User: The target is a GIY-YIG nuclease family protein from Streptomyces, and the binder is a 65-residue minibinder.

Target sequence: MNERTAVYRLFDSEGRLLYVGISNDPGFRWKQHRGDKQWWQHVADKTVTWYDTRMLALQAEALAIHTEAPMYNTVKPYLISDVPDALSVSREPSAFDRQLRAAAEHRARMLAEFEDRDSELRGLLVKGRAEGKGPSHMAKLTGFTREWVAKIAPDPKKAGYHAAVVRRMNKLSD

Starting binder sequence: MSEELREVLARFDETPPDDMSAADLRAAIPVFDRARVEAYLRGDRRRLRLYARLIRQTYRALRRR

Backbone model:
């Protein structure tokens, strides 16, 4: 089922995570909880995150329950693969542990940012070739070699190129 | 989604979570959650761990209020 589905989180006034659930109609689901859950009296705030499919929402719910330890979820849903115990709530880290984790987090953010910019650049190279820009021209603009540019963005008119590739690049609208 | 993640990460770099509003902290959780799901599904354990830690920091800051 490819139905858009929300993951919702319920918090108490102290910011504690009470419950994580999924629904395609969170407002209706919350009315059900209000009617049949005693802990509903503790809910002070709610958040909603929409996912494009029910499968994505189920995975998000499973990850949240496994790693965020909501107070009132009684069943831990199945995960496709194991989540390492190190992702669970752990005891207080040392000052050195905090420093090391912060450095690793910063490095990971830089790598993620690089990967996003790299993906955008590769997309622009492909778009440029589709619009008639040559690989030598684009290499001069980017500082990459002509050979690398030609590898990433092959000539749409030559390299075993077919209408299916062009359609994939342009995204199907219907 | 990557723009949302970039903005939230920048906010965490500029402002310690303990100094952020409860509303901003709660708003960060869905953004990190989406990034975590994507990392989990593609087997990217490094990013999975990163976003899980950021979520824990966010909850810790919420509880200190």
């Amino acid at each position: 089922m490819n139905e858009r589905t929300a993951v919702y989180r319920l918090f108490d006034s102290e910011g504690r995570l009470l419950y994580v659930g999924i629904s395609n109609d969170p407002g209706f689901r919350w009315k059900q909880h209000r009617g049949d859950k005693q802990w509903w009296q503790h809910v002070a705030d709610k958040t909603v995150t929409w996912y494009d499919t029910r499968m994505l929402a189920l995975q998000a719910e499973a990850l949240a329950i496994h790693t965020e330890a909501p107070m009132y979820n009684t069943v831990k849903p199945y995960l496709i693969s194991d989540v390492p115990d190190a992702l669970s709530v752990s005891r207080e880290p040392s000052a050195f542990d905090r420093q090391l984790r912060a450095a690793a987090e910063h490095r990971a953010r830089m790598l993620a940012e690089f990967e996003d910019r790299d993906s955008e650049l590769r997309g622009l190279l492909v778009k440029g070739r589709a619009e008639g820009k040559g690989p030598s021209h684009m290499a001069k603009l980017t500082g990459f070699t002509r050979e690398w540019v030609a590898k990433i963005a092959p000539d749409p008119k030559k390299a075993g190129y077919h209408a299916a590739v062009v359609r994939r690049m342009n995204k199907l609208s219907d | 989604m990557s723009e949302e993640l970039r903005e939230v990460l920048a906010r965490f770099d500029e402002t310690p979570p303990d100094d952020m509003s409860a509303a901003d902290l709660r708003a960060a959780i869905p953004v990190f959650d989406r990034a975590r799901v994507e990392a989990y599904l593609r087997g990217d354990r490094r990013r999975l761990r990163l976003y899980a830690r950021l979520i824990r920091q966010t909850y810790r800051a919420l509880r200190r209020r």

Where does the binder sit?

Advisor: Its second helix lies across the target's strand residues R9, F11, D45, T49 and Y51 and helical residues A60, L63, T67 and E68. Its third helix also reaches target F11 and E68, along with nearby loops. All structures and outcomes here are computed, not measured, and reflect how a structure prediction model rates each variant's interface.

User: With the starting binder as the baseline, what does I to L at position 55 do?

Advisor: Binder I55, in the third helix, rests against target E68. The change is predicted to leave the complex about as stable as before, so I55 stays. The leucine's contacts are uncertain, but a similar result is plausible for two hydrophobic side chains of equal size.

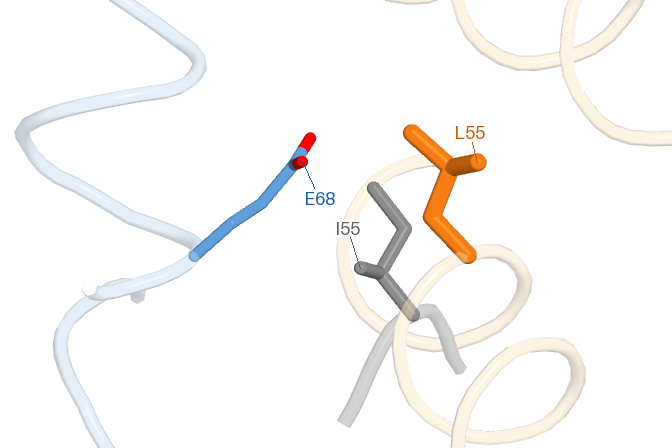
I to L at binder position 55 beside target E68, with the old side chain gray, the new one orange and target residues blue. The close-ups each come from a single predicted structure, whose polar contacts are dashed; the discussion ignores those that don't recur across predictions.

User: What about R to E at position 47?

Advisor: Binder R47, also in the third helix, has no consistent partner on the target. Reversing its charge is predicted to destabilize the complex. The candidate cannot be placed reliably, though repulsion from nearby target E115 is one possible cause.

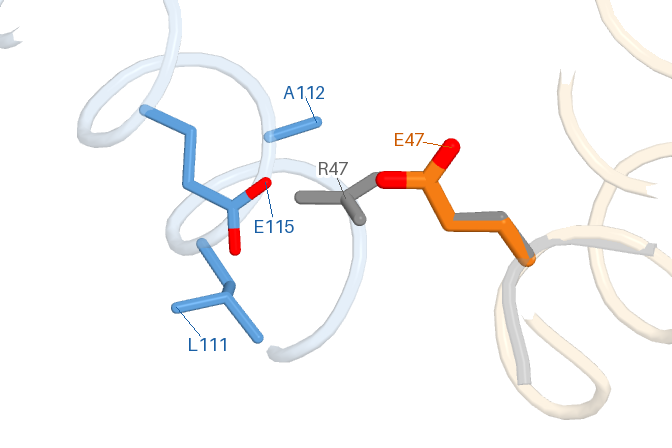
R to E at binder position 47, with target L111, A112 and E115.

User: And R to F at position 6?

Advisor: Binder R6 sits in the first helix and makes no lasting target contact. Phenylalanine here is predicted to destabilize the complex. Its placement is unclear, but the neighboring target surface is rich in acidic residues and may suit a positive charge better than an aromatic ring.

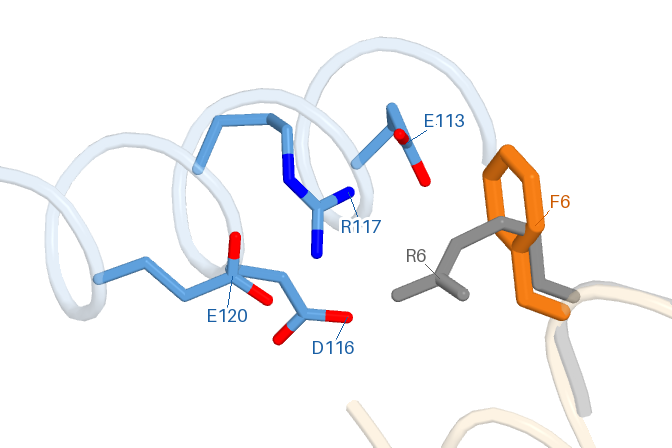
R to F at binder position 6, with target E113, D116, R117 and E120.

User: Suppose R to E at position 6 comes with Y to A at position 40.

Advisor: While binder R6 lacks a regular partner, Y40 in the second helix touches target L63 and S81 and hydrogen bonds to the serine's side chain and backbone. The pair is predicted to destabilize the complex. No dependable arrangement emerges. Alanine lacks tyrosine's ring and hydroxyl, and glutamate brings negative charge near an acidic patch, so either could contribute.

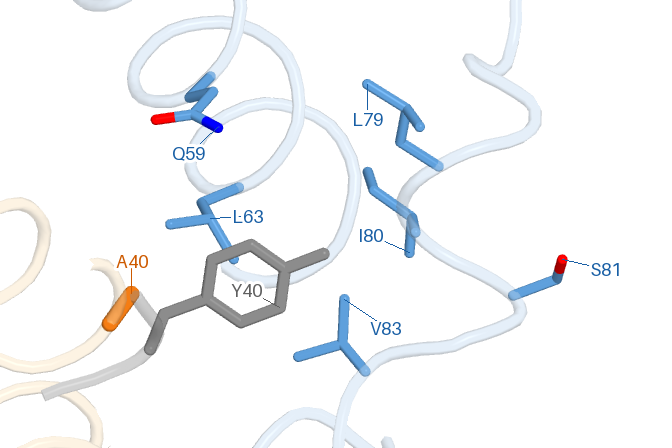
Y to A at binder position 40, with target L63, L79, I80 and S81.

User: How does R to L at position 6 fare?

Advisor: This replaces the same binder arginine, which has no firm hold on the target, and it is predicted to destabilize the complex. The new contacts are unresolved. These replacements at position 6 all remove a positive charge, which suggests a loss of longer-range attraction.

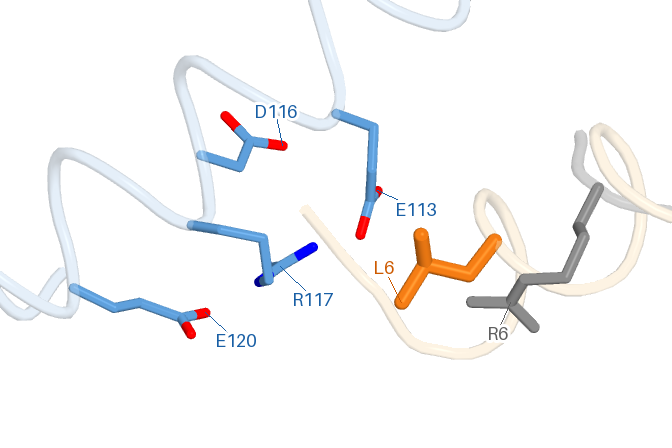
R to L at binder position 6, with target E113, D116, R117 and E120.

User: What happens with Y to H at position 59?

Advisor: Binder Y59, in the third helix, lies against target F11, L17 and E68 and hydrogen bonds to R9 and E68. Histidine is predicted to stabilize the complex greatly, and it enters the baseline. It keeps those contacts except the bond to R9. Elsewhere, binder D33 gains a backbone hydrogen bond to target Y51 and loses its packing against R9, while binder L50 and R53 reach target R109 and E105. The smaller ring may let the helices settle more favorably.

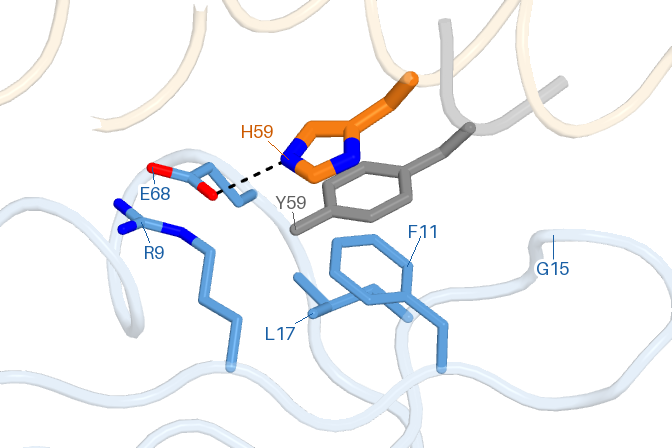
Y to H at binder position 59, with target R9, F11, L17 and E68.

User: On that baseline, what does V to Y at position 37 do?

Advisor: Binder V37, in the second helix, nestles among target Y51, Q59, A60 and L63. Tyrosine is predicted to destabilize the complex severely. There is no trustworthy placement, but a space that fits valine is probably too tight for a large ring.

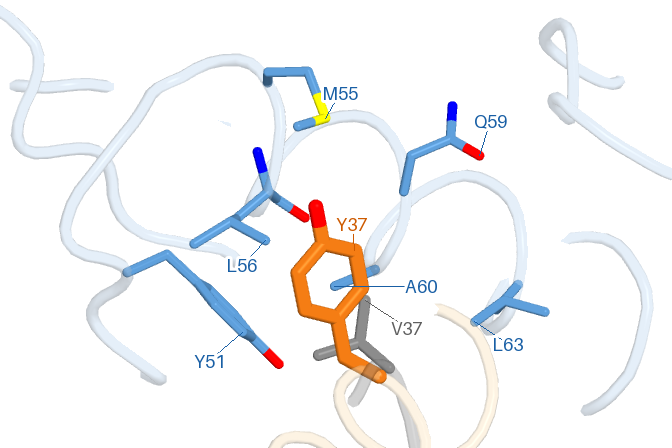
V to Y at binder position 37, with target Y51, Q59, A60 and L63.

User: And Y to K at position 40?

Advisor: In this baseline, binder Y40 touches target L63, L79 and S81, with hydrogen bonds to the S81 side chain and the backbone of I80 and S81. The change is predicted to destabilize the complex. Lysine retains only the L63 contact, so losing the grip on the target loop is the likely cost.

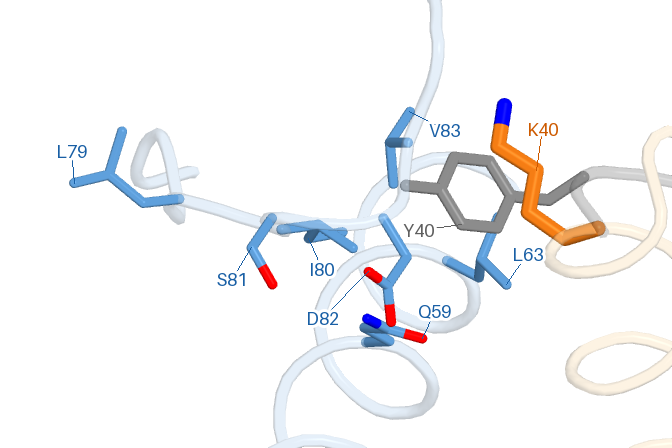
Y to K at binder position 40, with target L63, L79, I80 and S81.

User: What about P to W at position 30?

Advisor: Binder P30, in the second helix, sits against target T49. Putting tryptophan there is predicted to destabilize the complex greatly. Its contacts cannot be assigned with confidence, though so much bulk could push the helix away from the target strand.

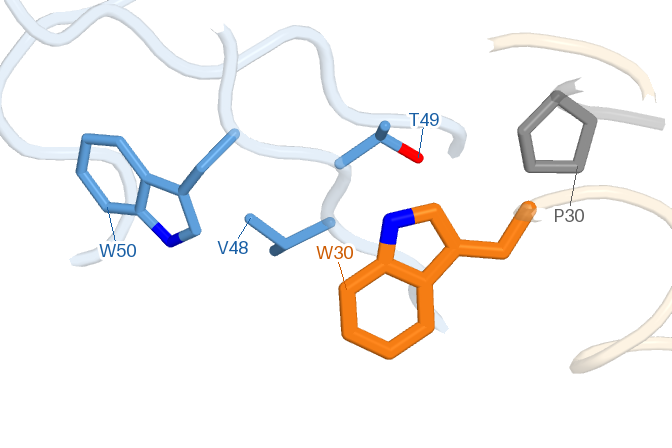
P to W at binder position 30, with target V48, T49 and W50.

User: How does Y to I at position 40 compare with the baseline?

Advisor: Binder Y40 links target L63 with the loop from L79 to S81. Isoleucine is predicted to destabilize the complex sharply. It touches only L63, although binder R49 picks up target A86. As with lysine, the loop contacts disappear, suggesting that hydrophobicity cannot replace tyrosine's reach and hydrogen bonding.

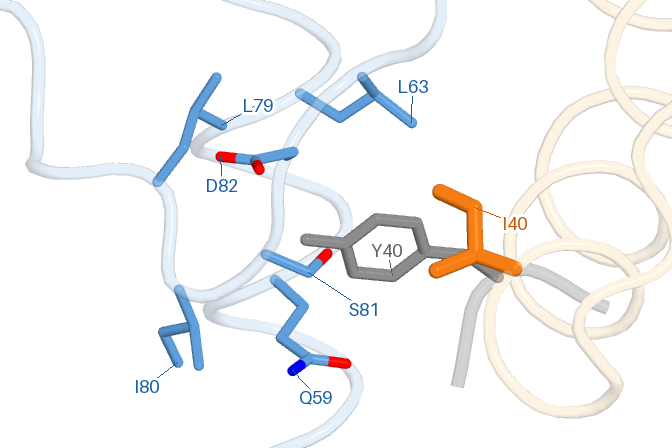
Y to I at binder position 40, with target L63, L79, I80 and S81.

User: What does D to N at position 33 do?

Advisor: Binder D33, in the second helix, forms a salt bridge with target R9, touches T49 and hydrogen bonds to Y51, while lying near the like charge of E68. Asparagine is predicted to destabilize the complex greatly. With no reliable structure the reason is tentative: it may give up the salt bridge without adding anything in return.

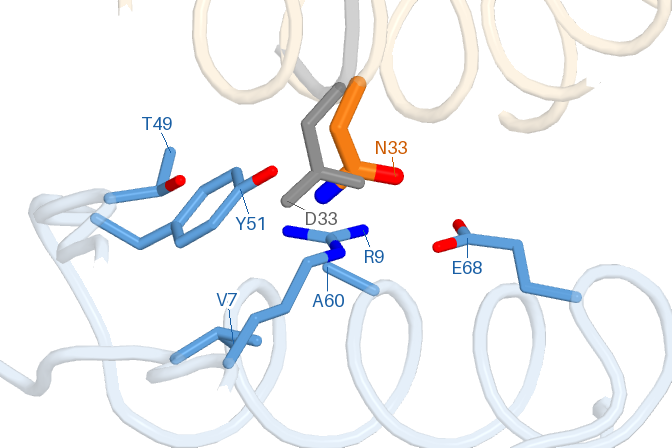
D to N at binder position 33, with target R9, T49, Y51 and E68.

User: And V to P at position 37?

Advisor: Binder V37 fills the space between target Y51, Q59, A60 and L63. This candidate is predicted to destabilize the complex heavily, and its position on the target is uncertain. Proline lacks the backbone hydrogen that a helix uses for bonding, so it may distort this stretch.

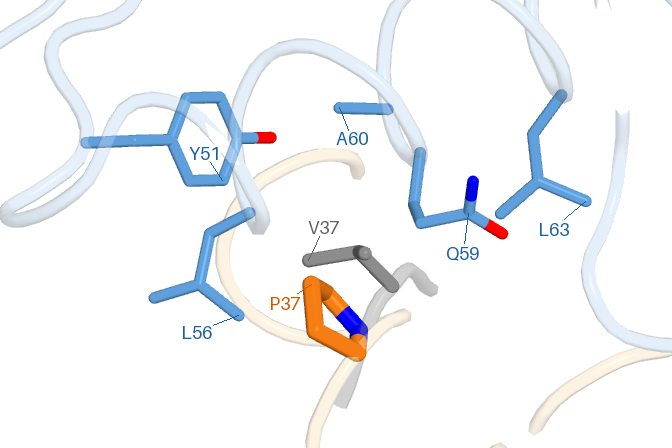
V to P at binder position 37, with target Y51, Q59, A60 and L63.

User: What about R to P at position 63?

Advisor: Binder R63, near the end of the third helix, leans on target R16. The change is predicted to destabilize the complex greatly. Proline touches target E14 and G15 instead. Binder Y40 gains packing with target I80, but binder H59 loses target L17, and binder R26 loses its packing against target D45. A disturbed helix end may shift these neighboring contacts.

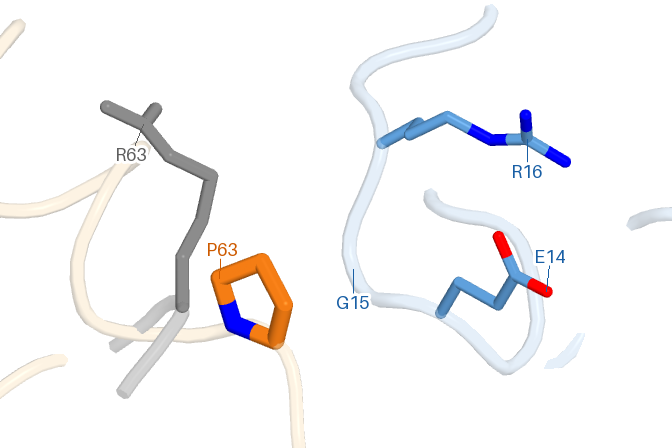
R to P at binder position 63, with target E14, G15 and R16.

User: Suppose D to F at position 33 is combined with V to N at position 37.

Advisor: Binder D33 bonds to target R9 and Y51, and binder V37 meets the patch around target A60 and L63. The combination is predicted to destabilize the complex severely. No clear arrangement is available. Phenylalanine cannot replace aspartate's hydrogen bonds, and asparagine is polar for that patch, but their effects cannot be separated.

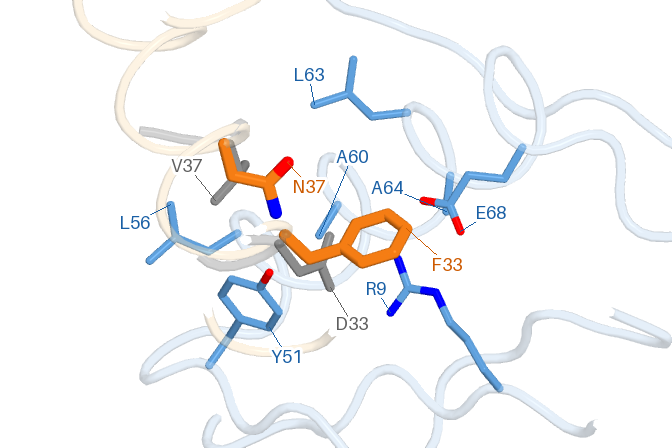
D to F at binder position 33 and V to N at position 37, with target R9, Y51, A60 and L63.

User: How about P to V at position 30 with R to M at position 36?

Advisor: Binder P30 touches target T49. Binder R36, on the same helix, contacts target L63, hydrogen bonds to T67 and forms a salt bridge with E68, but sits near positively charged R9. The pair is predicted to stabilize the complex, and both changes join H59 in the baseline.

Binder V30 now touches target T47 and T49, and binder M36 lies along target L63 and T67. Binder R26, D33 and R49 gain packing with target F11, R9 and A86, respectively, while some contacts with target Y51 and R109 go. Valine may cover the strand better, and methionine may relieve charge repulsion, but neither can be credited alone.

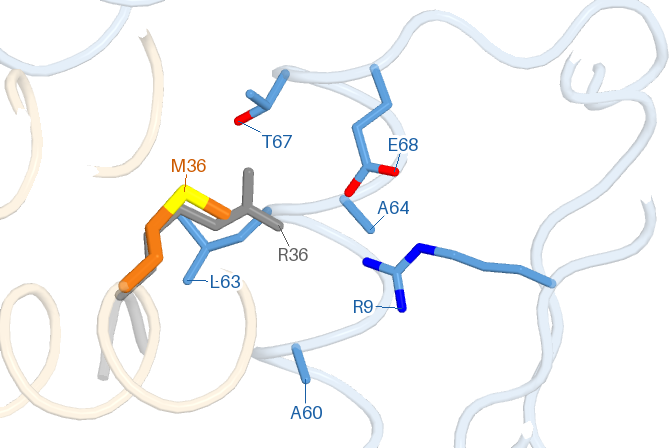
R to M at binder position 36, with target R9, L63, T67 and E68.

User: From there, what does D to H at position 33 do?

Advisor: Binder D33 rests against target R9, forms a salt bridge with it and hydrogen bonds to Y51, still close to negative E68. Histidine is predicted to stabilize the complex and is carried forward. It hydrogen bonds to target R9 and the backbone of A60, and fits against R9, A60 and A64.

Binder R47 also gains bonds to target A112 and D116, while binder R6 loses a salt bridge it had formed with D116 and binder V37 leaves target Y51. Asparagine also removes the negative charge, so histidine's advantage may lie in combining ring packing with hydrogen bonds, although those candidates start from different baselines.

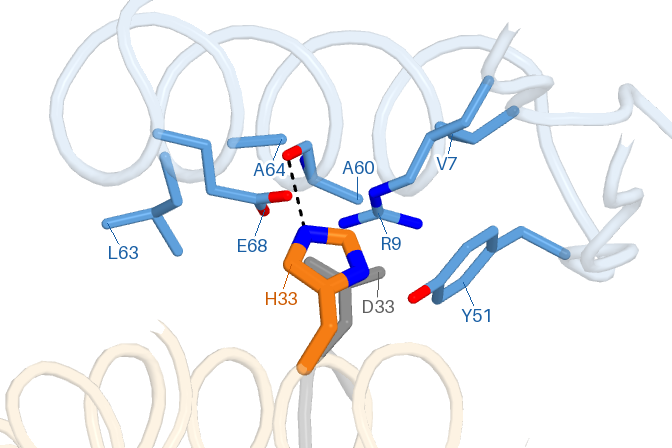
D to H at binder position 33, with target R9, A60, A64 and E68.

User: What happens with I to A at position 29 and H to Y at position 59?

Advisor: Binder I29, in the second helix, touches target R9. Binder H59 meets target F11, L17 and E68 and hydrogen bonds to E68. Changing both is predicted to destabilize the complex greatly, and the new contacts are unclear. The result agrees with the earlier preference for histidine over tyrosine, though shortening I29 may also cost packing.

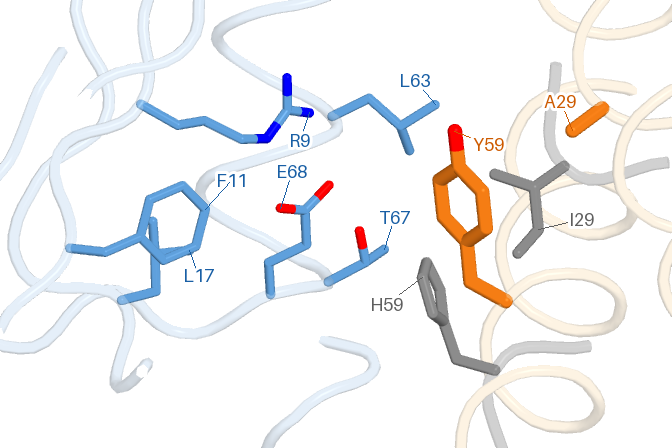
H to Y at binder position 59 and I to A at position 29, with target R9, F11, L17 and E68.

User: And R to Q at position 60?

Advisor: Binder R60, in the third helix, lies near the like charge of target R101. Glutamine is predicted to leave stability essentially unchanged, so the baseline keeps R60. The new side chain finds no regular partner, and the repulsion it removes is probably weak.

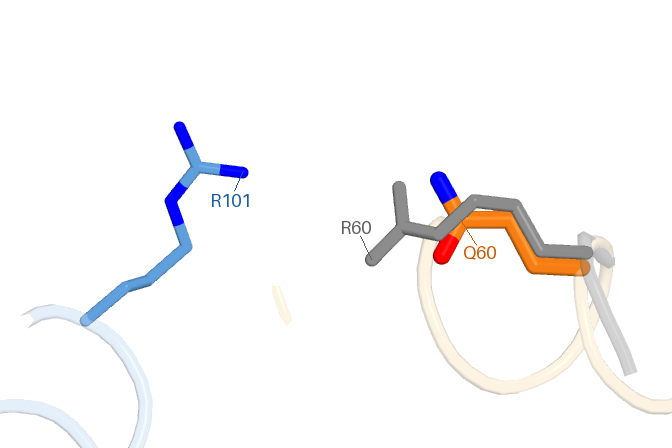
R to Q at binder position 60, with target R101.

User: Which design comes out best overall?

Advisor: It combines P to V at position 30, D to H at position 33, R to M at position 36 and Y to H at position 59. Relative to the start, this set is predicted to stabilize the complex greatly, and its interface is modelled with confidence.

Final binder sequence: MSEELREVLARFDETPPDDMSAADLRAAIVVFHRAMVEAYLRGDRRRLRLYARLIRQTHRALRRR

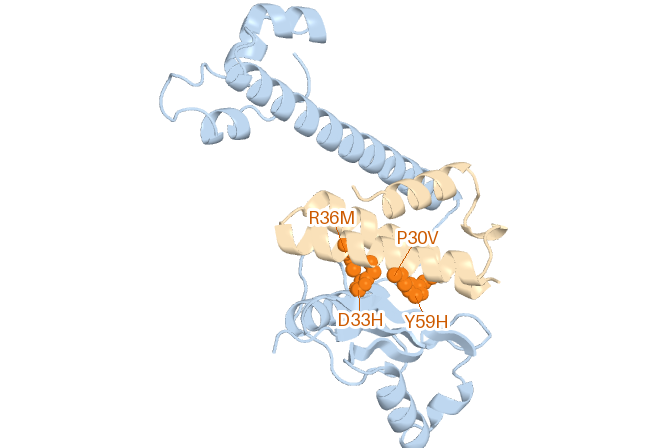
The whole final complex, with the target pale blue, the binder pale orange and side chains that differ from the start as orange spheres.

User: What does this target want from a binder?

Advisor: The predictions favor compact, hydrogen-bonding rings near target R9 and E68, with histidine at binder positions 33 and 59 each supported by a single change. They favor a small hydrophobic residue at binder position 37 against target A60 and L63, and tyrosine at binder position 40, although it retains only its L63 contact in the final model. Binder V30 and M36 are favored as a pair, and arginines at binder positions 6 and 47 appear to suit the acidic stretch around target D116.

The predictions disfavor bulky aromatics at binder positions 30 and 37, proline at 37 and 63, asparagine at 33, and lysine or isoleucine at 40. They also caution against removing a positive charge near that acidic stretch merely because it shows no steady contact.